Fitting a minibinder to a MerR family regulator

The chemical problem at this site was how to cover a patch of nonpolar and aromatic side chains while accommodating the acids and bases around it. The target was a bacterial MerR family transcriptional regulator, possibly a single domain of it, and the binder was a helical protein of 71 residues. Nothing was tested at the bench, so all structures and changes in binding here are a model's predictions.

The target sequence was: MAKRIDPERPVYPIGVVAELTGIKPQTLRIYEENGLITPSRSSKNRRLYSNNDVEKIEYLYYLTQIRKVGIRGVKVILEILDQIPEEQRQRIMSAVVEKGGNHKEDGK

The starting binder was: QEFIEELEQLFRQNPYIYRRLQRRVDERARRRGGGGSRRRRRRIFRRILRRFVDEMREVLEDYLEEEEEEQ

Predicted complex (target, then binder):
Amino acid sequence: MAKRIDPERPVYPIGVVAELTGIKPQTLRIYEENGLITPSRSSKNRRLYSNNDVEKIEYLYYLTQIRKVGIRGVKVILEILDQIPEEQRQRIMSAVVEKGGNHKEDGK
Amino acid sequence: QEFIEELEQLFRQNPYIYRRLQRRVDERARRRGGGGSRRRRRRIFRRILRRFVDEMREVLEDYLEEEEEEQ
């Protein structure tokens, strides 16, 4: 039986997250500085992100860069999302990112 | 140590991450102006994994140590 990684386990350094998402490390640091995401730190004090963190980062990118929501608006959205069950929250974040290309990304 | 195979196995355990990795391979293959052979795509894939191993060596060492303790 293959062992599966806990989706909250921090495993990805910032450089790996940037490659997987296409989001610049500077943007990832801005999200952290504004309290939108809180990565763990390794024993050598490097930022480590979990699988759940990567999905949240993509949602943050969608809100800030695609939908042009300002940081204060994003914080309100996250506060609202915190009030619903985690499973439903994850579905909302995943669905919005996956559907975001319909009006602009059909040919790409 | 290489850790390439271990990292690939780790990524395969998470279909979401593995799909994103495949997307990156596709993007790099398209930049070269074509759909390339499976050999070329595998080479691109391995190059990306090598870079990730360099970044993730500490995490991989900790993960493998935990597996040994569970045996």
């Amino acid at each position: 039986m293959a062992k599966r990684i806990d989706p909250e386990r921090p495993v990805y350094p910032i450089g790996v997250v940037a490659e997987l998402t296409g989001i610049k490390p500077q943007t990832l640091r801005i999200y952290e500085e504004n309290g939108l995401i809180t990565p763990s730190r390794s024993s050598k004090n490097r930022r480590l992100y979990s699988n759940n963190d990567v999905e949240k980062i993509e949602y943050l990118y969608y809100l800030t860069q695609i939908r042009k929501v300002g940081i204060r608006g994003v914080k309100v959205i996250l506060e609202i999302l915190d009030q619903i069950p985690e499973e439903q929250r994850q579905r909302i974040m995943s669905a919005v990112v996956e559907k975001g290309g319909n009006h602009k990304e059909d040919g790409k | 140590q290489e850790f390439i195979e271990e990292l690939e196995q780790l990524f395969r355990q998470n279909p979401y991450i593995y799909r994103r990795l495949q997307r990156r391979v596709d993007e790099r293959a398209r930049r070269r102006g074509g759909g390339g052979s499976r050999r070329r795509r595998r080479r691109i894939f391995r190059r990306i994994l090598r870079r990730f191993v360099d970044e993730m060596r500490e995490v991989l060492e900790d993960y493998l140590e935990e597996e040994e303790e569970e045996q």

Each variant was compared with the parent sequence, the best design up to that point. Substitutions always refer to the binder.

The first variant was R24F+E58H+E66L+E70R. Binder R24, E66 and E70 had formed salt bridges with target E19, R9 and K3, respectively, and E58 had rested against target K44. Predicted affinity was far lower, and the model could no longer place the binder reliably. Giving up several complementary charges at once probably cost too much, though no single substitution could be blamed.

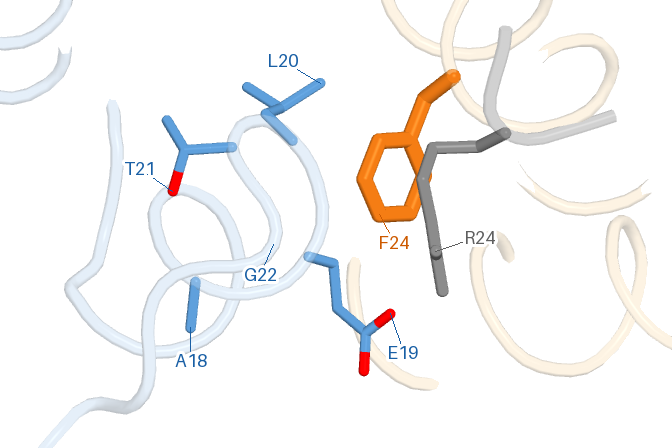
R24F near target E19 and L20, with the old side chain gray, the new one orange and target residues blue. Dashes in these pictures mark polar contacts in a single prediction; some don't hold up in repeat predictions, and the text doesn't count them.

Next came L10M+Y16A. L10, in the first helix, had leaned on target I5, while Y16 had only grazed target E55. The modelled interaction got stronger, and this became the parent sequence. M10 kept the I5 contact and A16 made no lasting one, so the contacts did not explain the gain.

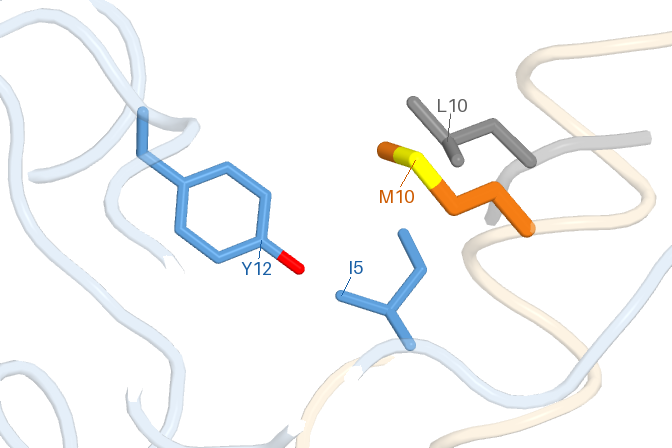
L10M beside target I5 and Y12.

I17M changed a second-helix residue that lay against target L20 and V54. It was predicted to be helpful and was carried forward. Methionine kept both partners and also reached target Y12, while binder F11 picked up target L20 and binder R20 paired with target E55. A flexible, unbranched chain may have fitted this nonpolar patch more easily.

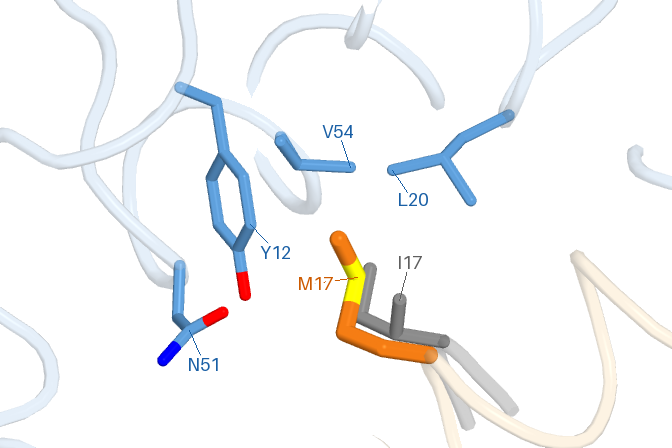
I17M among target Y12, L20, N51 and V54.

In F11L+N14Y+E55D+M56N, F11 had touched target Y12 and L20, and N14 had hydrogen-bonded to target N51. Binder E55 had covered target G15 and V16, and M56 target V11, Y12, P13 and V16. The variant was far inferior by the score, with no dependable binding arrangement. Putting a short polar amide in methionine's nonpolar seat was one plausible cause among several.

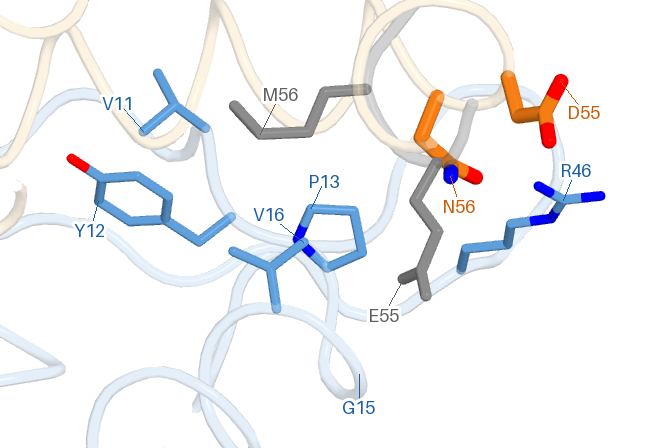
E55D+M56N laid onto the earlier design's pose, near target V11, Y12, P13, V16 and R46.

F52Y+D62N altered a third-helix ring lying across target V16, E19 and L20, and an acid just within reach of target R9. The binder was predicted to bind much more weakly. Y52 kept the same neighbors, N62 had no steady partner, and binder M10 gained target V11. These contacts left the size of the loss unexplained, although partly burying a hydroxyl could have been costly.

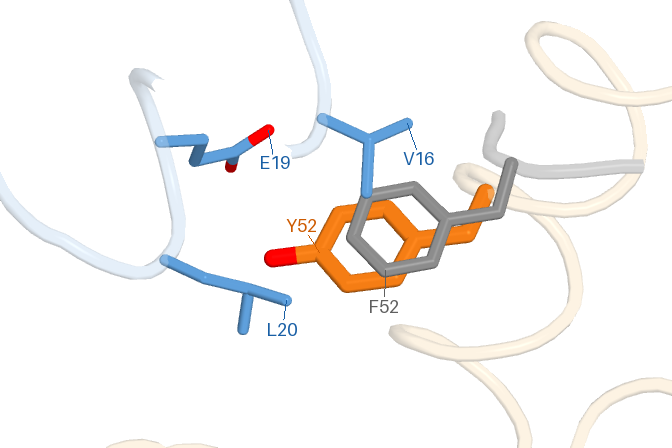
F52Y against target V16, E19 and L20.

M10L+E70W restored the original leucine where methionine had met target I5, and replaced the acid paired with target K3. Predicted affinity was lower, so the parent sequence stayed. L10 still touched I5, but W70 found no lasting contact. The lost salt bridge, the return to leucine, or both could have been responsible.

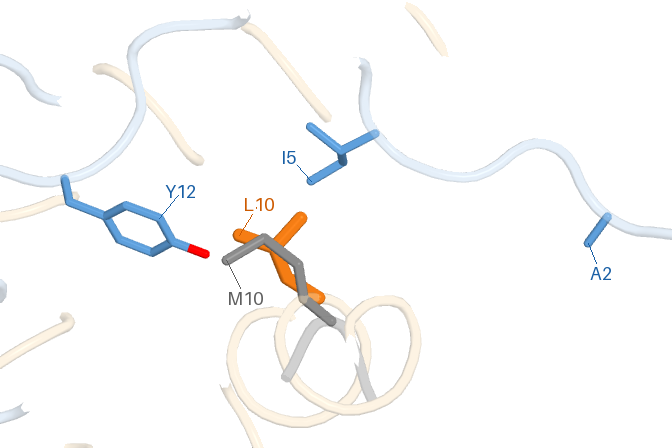
M10L near target A2, I5 and Y12.

F11Y+E58Q changed the ring against target Y12 and L20 and the binder acid paired with target K44. The modelled interaction got much weaker, and the binder's position became uncertain. Either a hydroxyl in nonpolar surroundings or the missing charge might have been the cause.

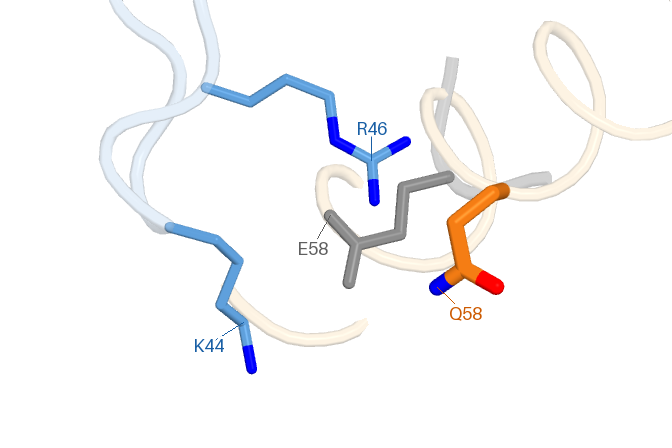
E58Q near target K44 and R46.

With M10F+R28Q, the old residues had supplied the contact with target I5 and a salt bridge to target E19. The score hardly moved, and the pair was not kept. F10 spread across target I5, V11 and Y12, while Q28 only brushed E19. Either both were tolerated, or the extra nonpolar contact offset the lost bridge.

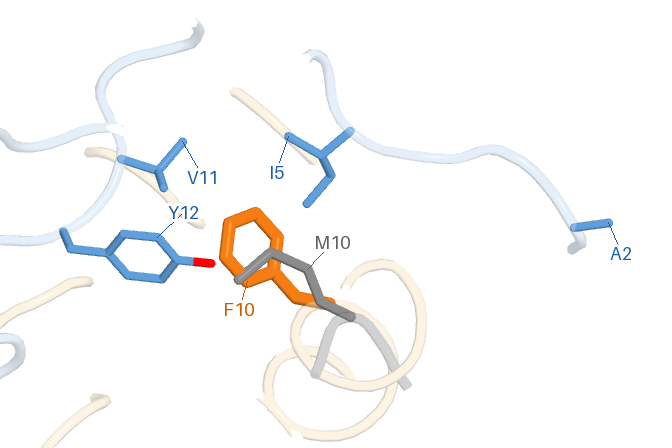
M10F beside target I5, V11 and Y12.

E55M+E58Q replaced two binder acids, one over target G15 and V16, the other paired with target K44. This was predicted to be harmless, but did not displace the parent sequence. M55 covered the same residues, and Q58 lost steady contact. The K44 bridge thus seemed dispensable, which turned suspicion toward F11Y in the earlier pair, unless M55 was compensating here.

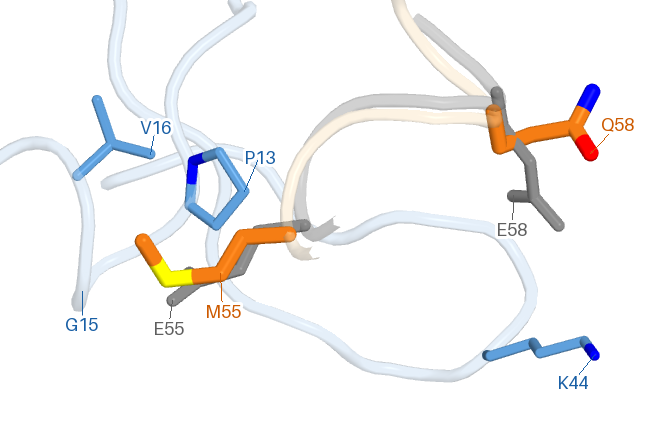
E55M+E58Q near target G15, V16 and K44.

E67Q, late in the third helix, changed a residue that skimmed target M1, A2 and K3. Predicted affinity stayed about level, and it was set aside. Glutamine hydrogen-bonded to the M1 backbone and touched A2, but contacts with a presumably mobile chain end may have been worth little.

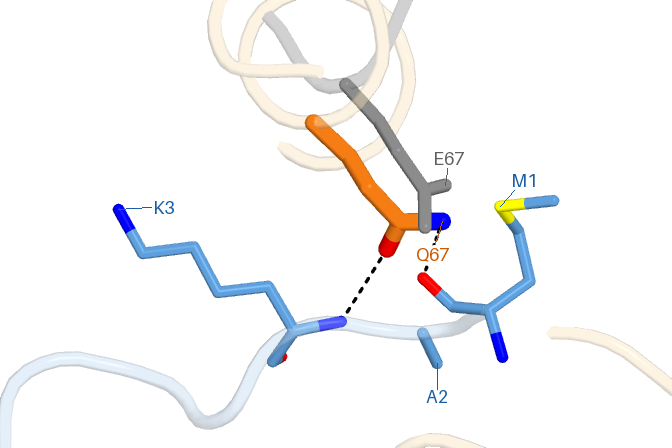
E67Q beside target M1, A2 and K3.

R23H involved a second-helix arginine in faint contact with target N102. The modelled interaction was essentially unchanged, and the parent sequence remained. Histidine merely grazed target G101 and N102, suggesting a peripheral position.

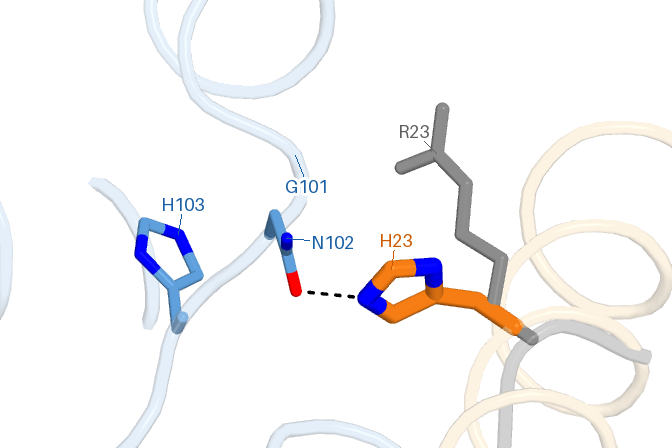
R23H near target G101, N102 and H103.

E67D shortened the acid that skimmed the target's first three residues. It too came out about even by the score and was dropped. Aspartate settled against target K3, apparently with little benefit.

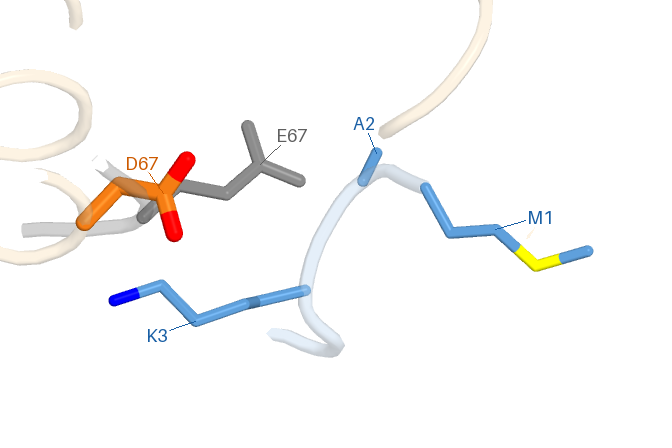
E67D beside target M1, A2 and K3.

R24M+R51E replaced two arginines that each formed a salt bridge with target E19; R24 also hydrogen-bonded to its backbone and touched target L20. The pair was predicted to be harmful. M24 still lay against E19 and L20, but both bridges vanished and E51 had no steady partner. Binder R20 also lost target V54, E55 and E58, although binder Q13 gained a hydrogen bond to the target K3 backbone. Trading positive charges for a negative one near an acid was the likely difficulty.

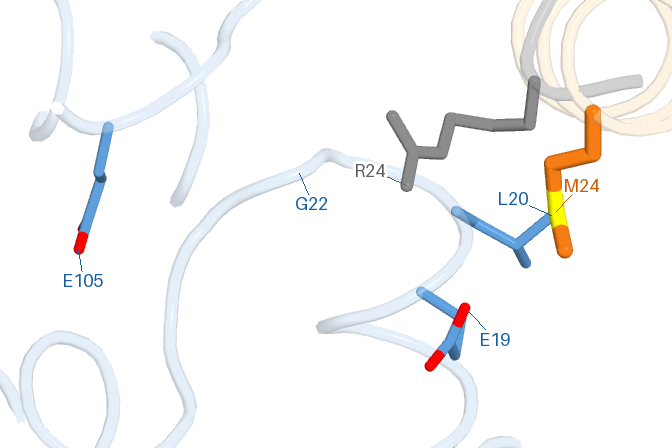
R24M beside target E19 and L20.

In Y63I+E67Q, the tyrosine had touched target A2 and I5 and hydrogen-bonded to the K3 backbone, while E67 lay lightly against the same chain end. The variant was predicted to bind more tightly and became the parent sequence. I63 kept only I5, Q67 met K3, and binder E55 gained a backbone hydrogen bond with target R46. Since E67Q alone had been neutral, the gain pointed to Y63I, by itself or in partnership. A compact side chain may have let the helix sit better.

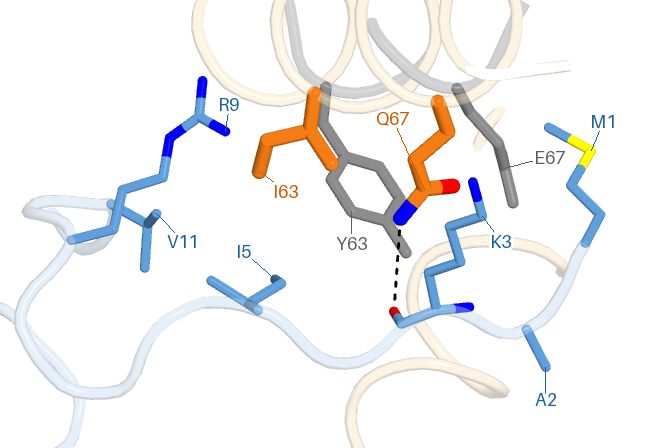
Y63I+E67Q near target A2, K3, I5 and R9.

G35A changed a loop residue with no regular target contact. Predicted affinity was much the same, and it was not retained. Alanine also stayed clear of the target, while binder R20 gained target L20 and binder M17 lost target N51.

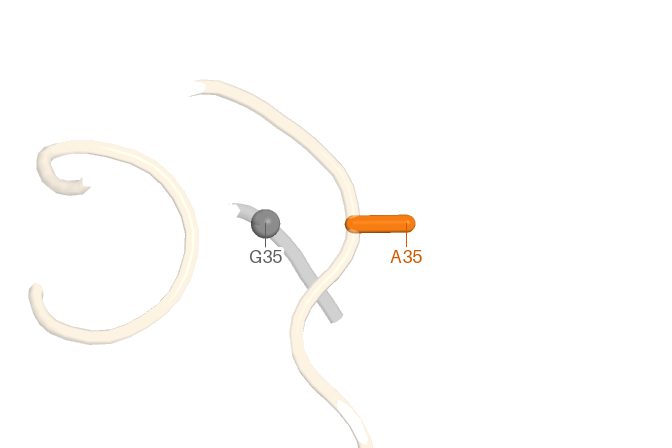
G35A, with no target residue close enough to draw.

R28I+S37D+V53A+E55D replaced an arginine paired with target E19, two residues without steady target contacts, and binder E55, which touched target V16 and made the backbone hydrogen bond with R46. The variant was superior by the score and was kept. D55 retained that bond, added a salt bridge to R46 and touched target P13. I28 only brushed E19, and D37 and A53 stayed out of contact. Elsewhere, binder Q67 bonded to the target A2 backbone, while M17 and R24 gave up some contacts. The new bridge was a plausible contributor, but no substitution was isolated. E55D had also appeared in an earlier, much weaker variant, where its companions may have done the damage.

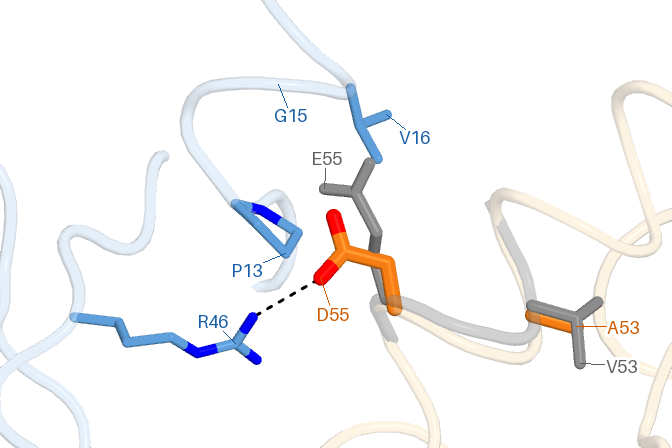
E55D and V53A, with target P13, G15, V16 and R46.

This last variant was the best overall, with a confidently modelled interface and much higher predicted affinity than the start. It carried L10M+Y16A+I17M+R28I+S37D+V53A+E55D+Y63I+E67Q.

Its sequence was: QEFIEELEQMFRQNPAMYRRLQRRVDEIARRRGGGGDRRRRRRIFRRILRRFADDMREVLEDILEEQEEEQ

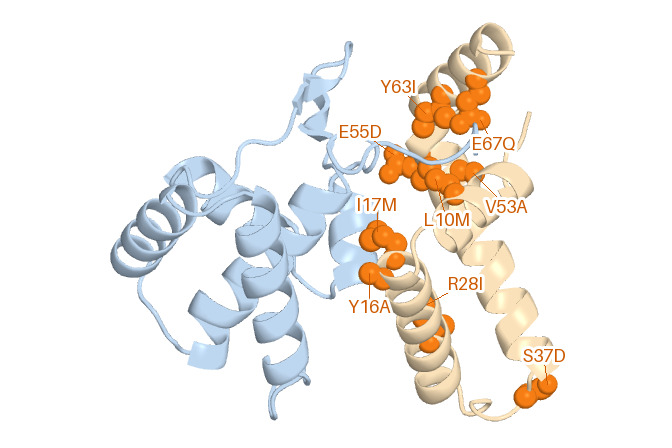
The final complex, with the target pale blue, the binder pale orange and side chains differing from the start as orange spheres.

Taken together, the predictions favored a nonpolar center, with binder M10, F11, M17, F52 and M56 covering target I5, V11, Y12, P13, V16, L20 and V54. Beside it they favored compact aliphatic side chains, V59 against target V11 and L48 and I63 against target I5. At the rim they favored complementary charges: binder R24 and R51 at target E19, R20 at target E55 and E58, D55 at target R46, and E66 at target R9. Binder N14 supplied a hydrogen bond to target N51, while positions 23, 28, 35, 58 and 67 appeared more forgiving. The changes to avoid, inferred from variants with several substitutions, were adding hydroxyls at 11 or 52, putting a short polar residue at 56, and stripping several rim charges at once, including the arginine pair at target E19.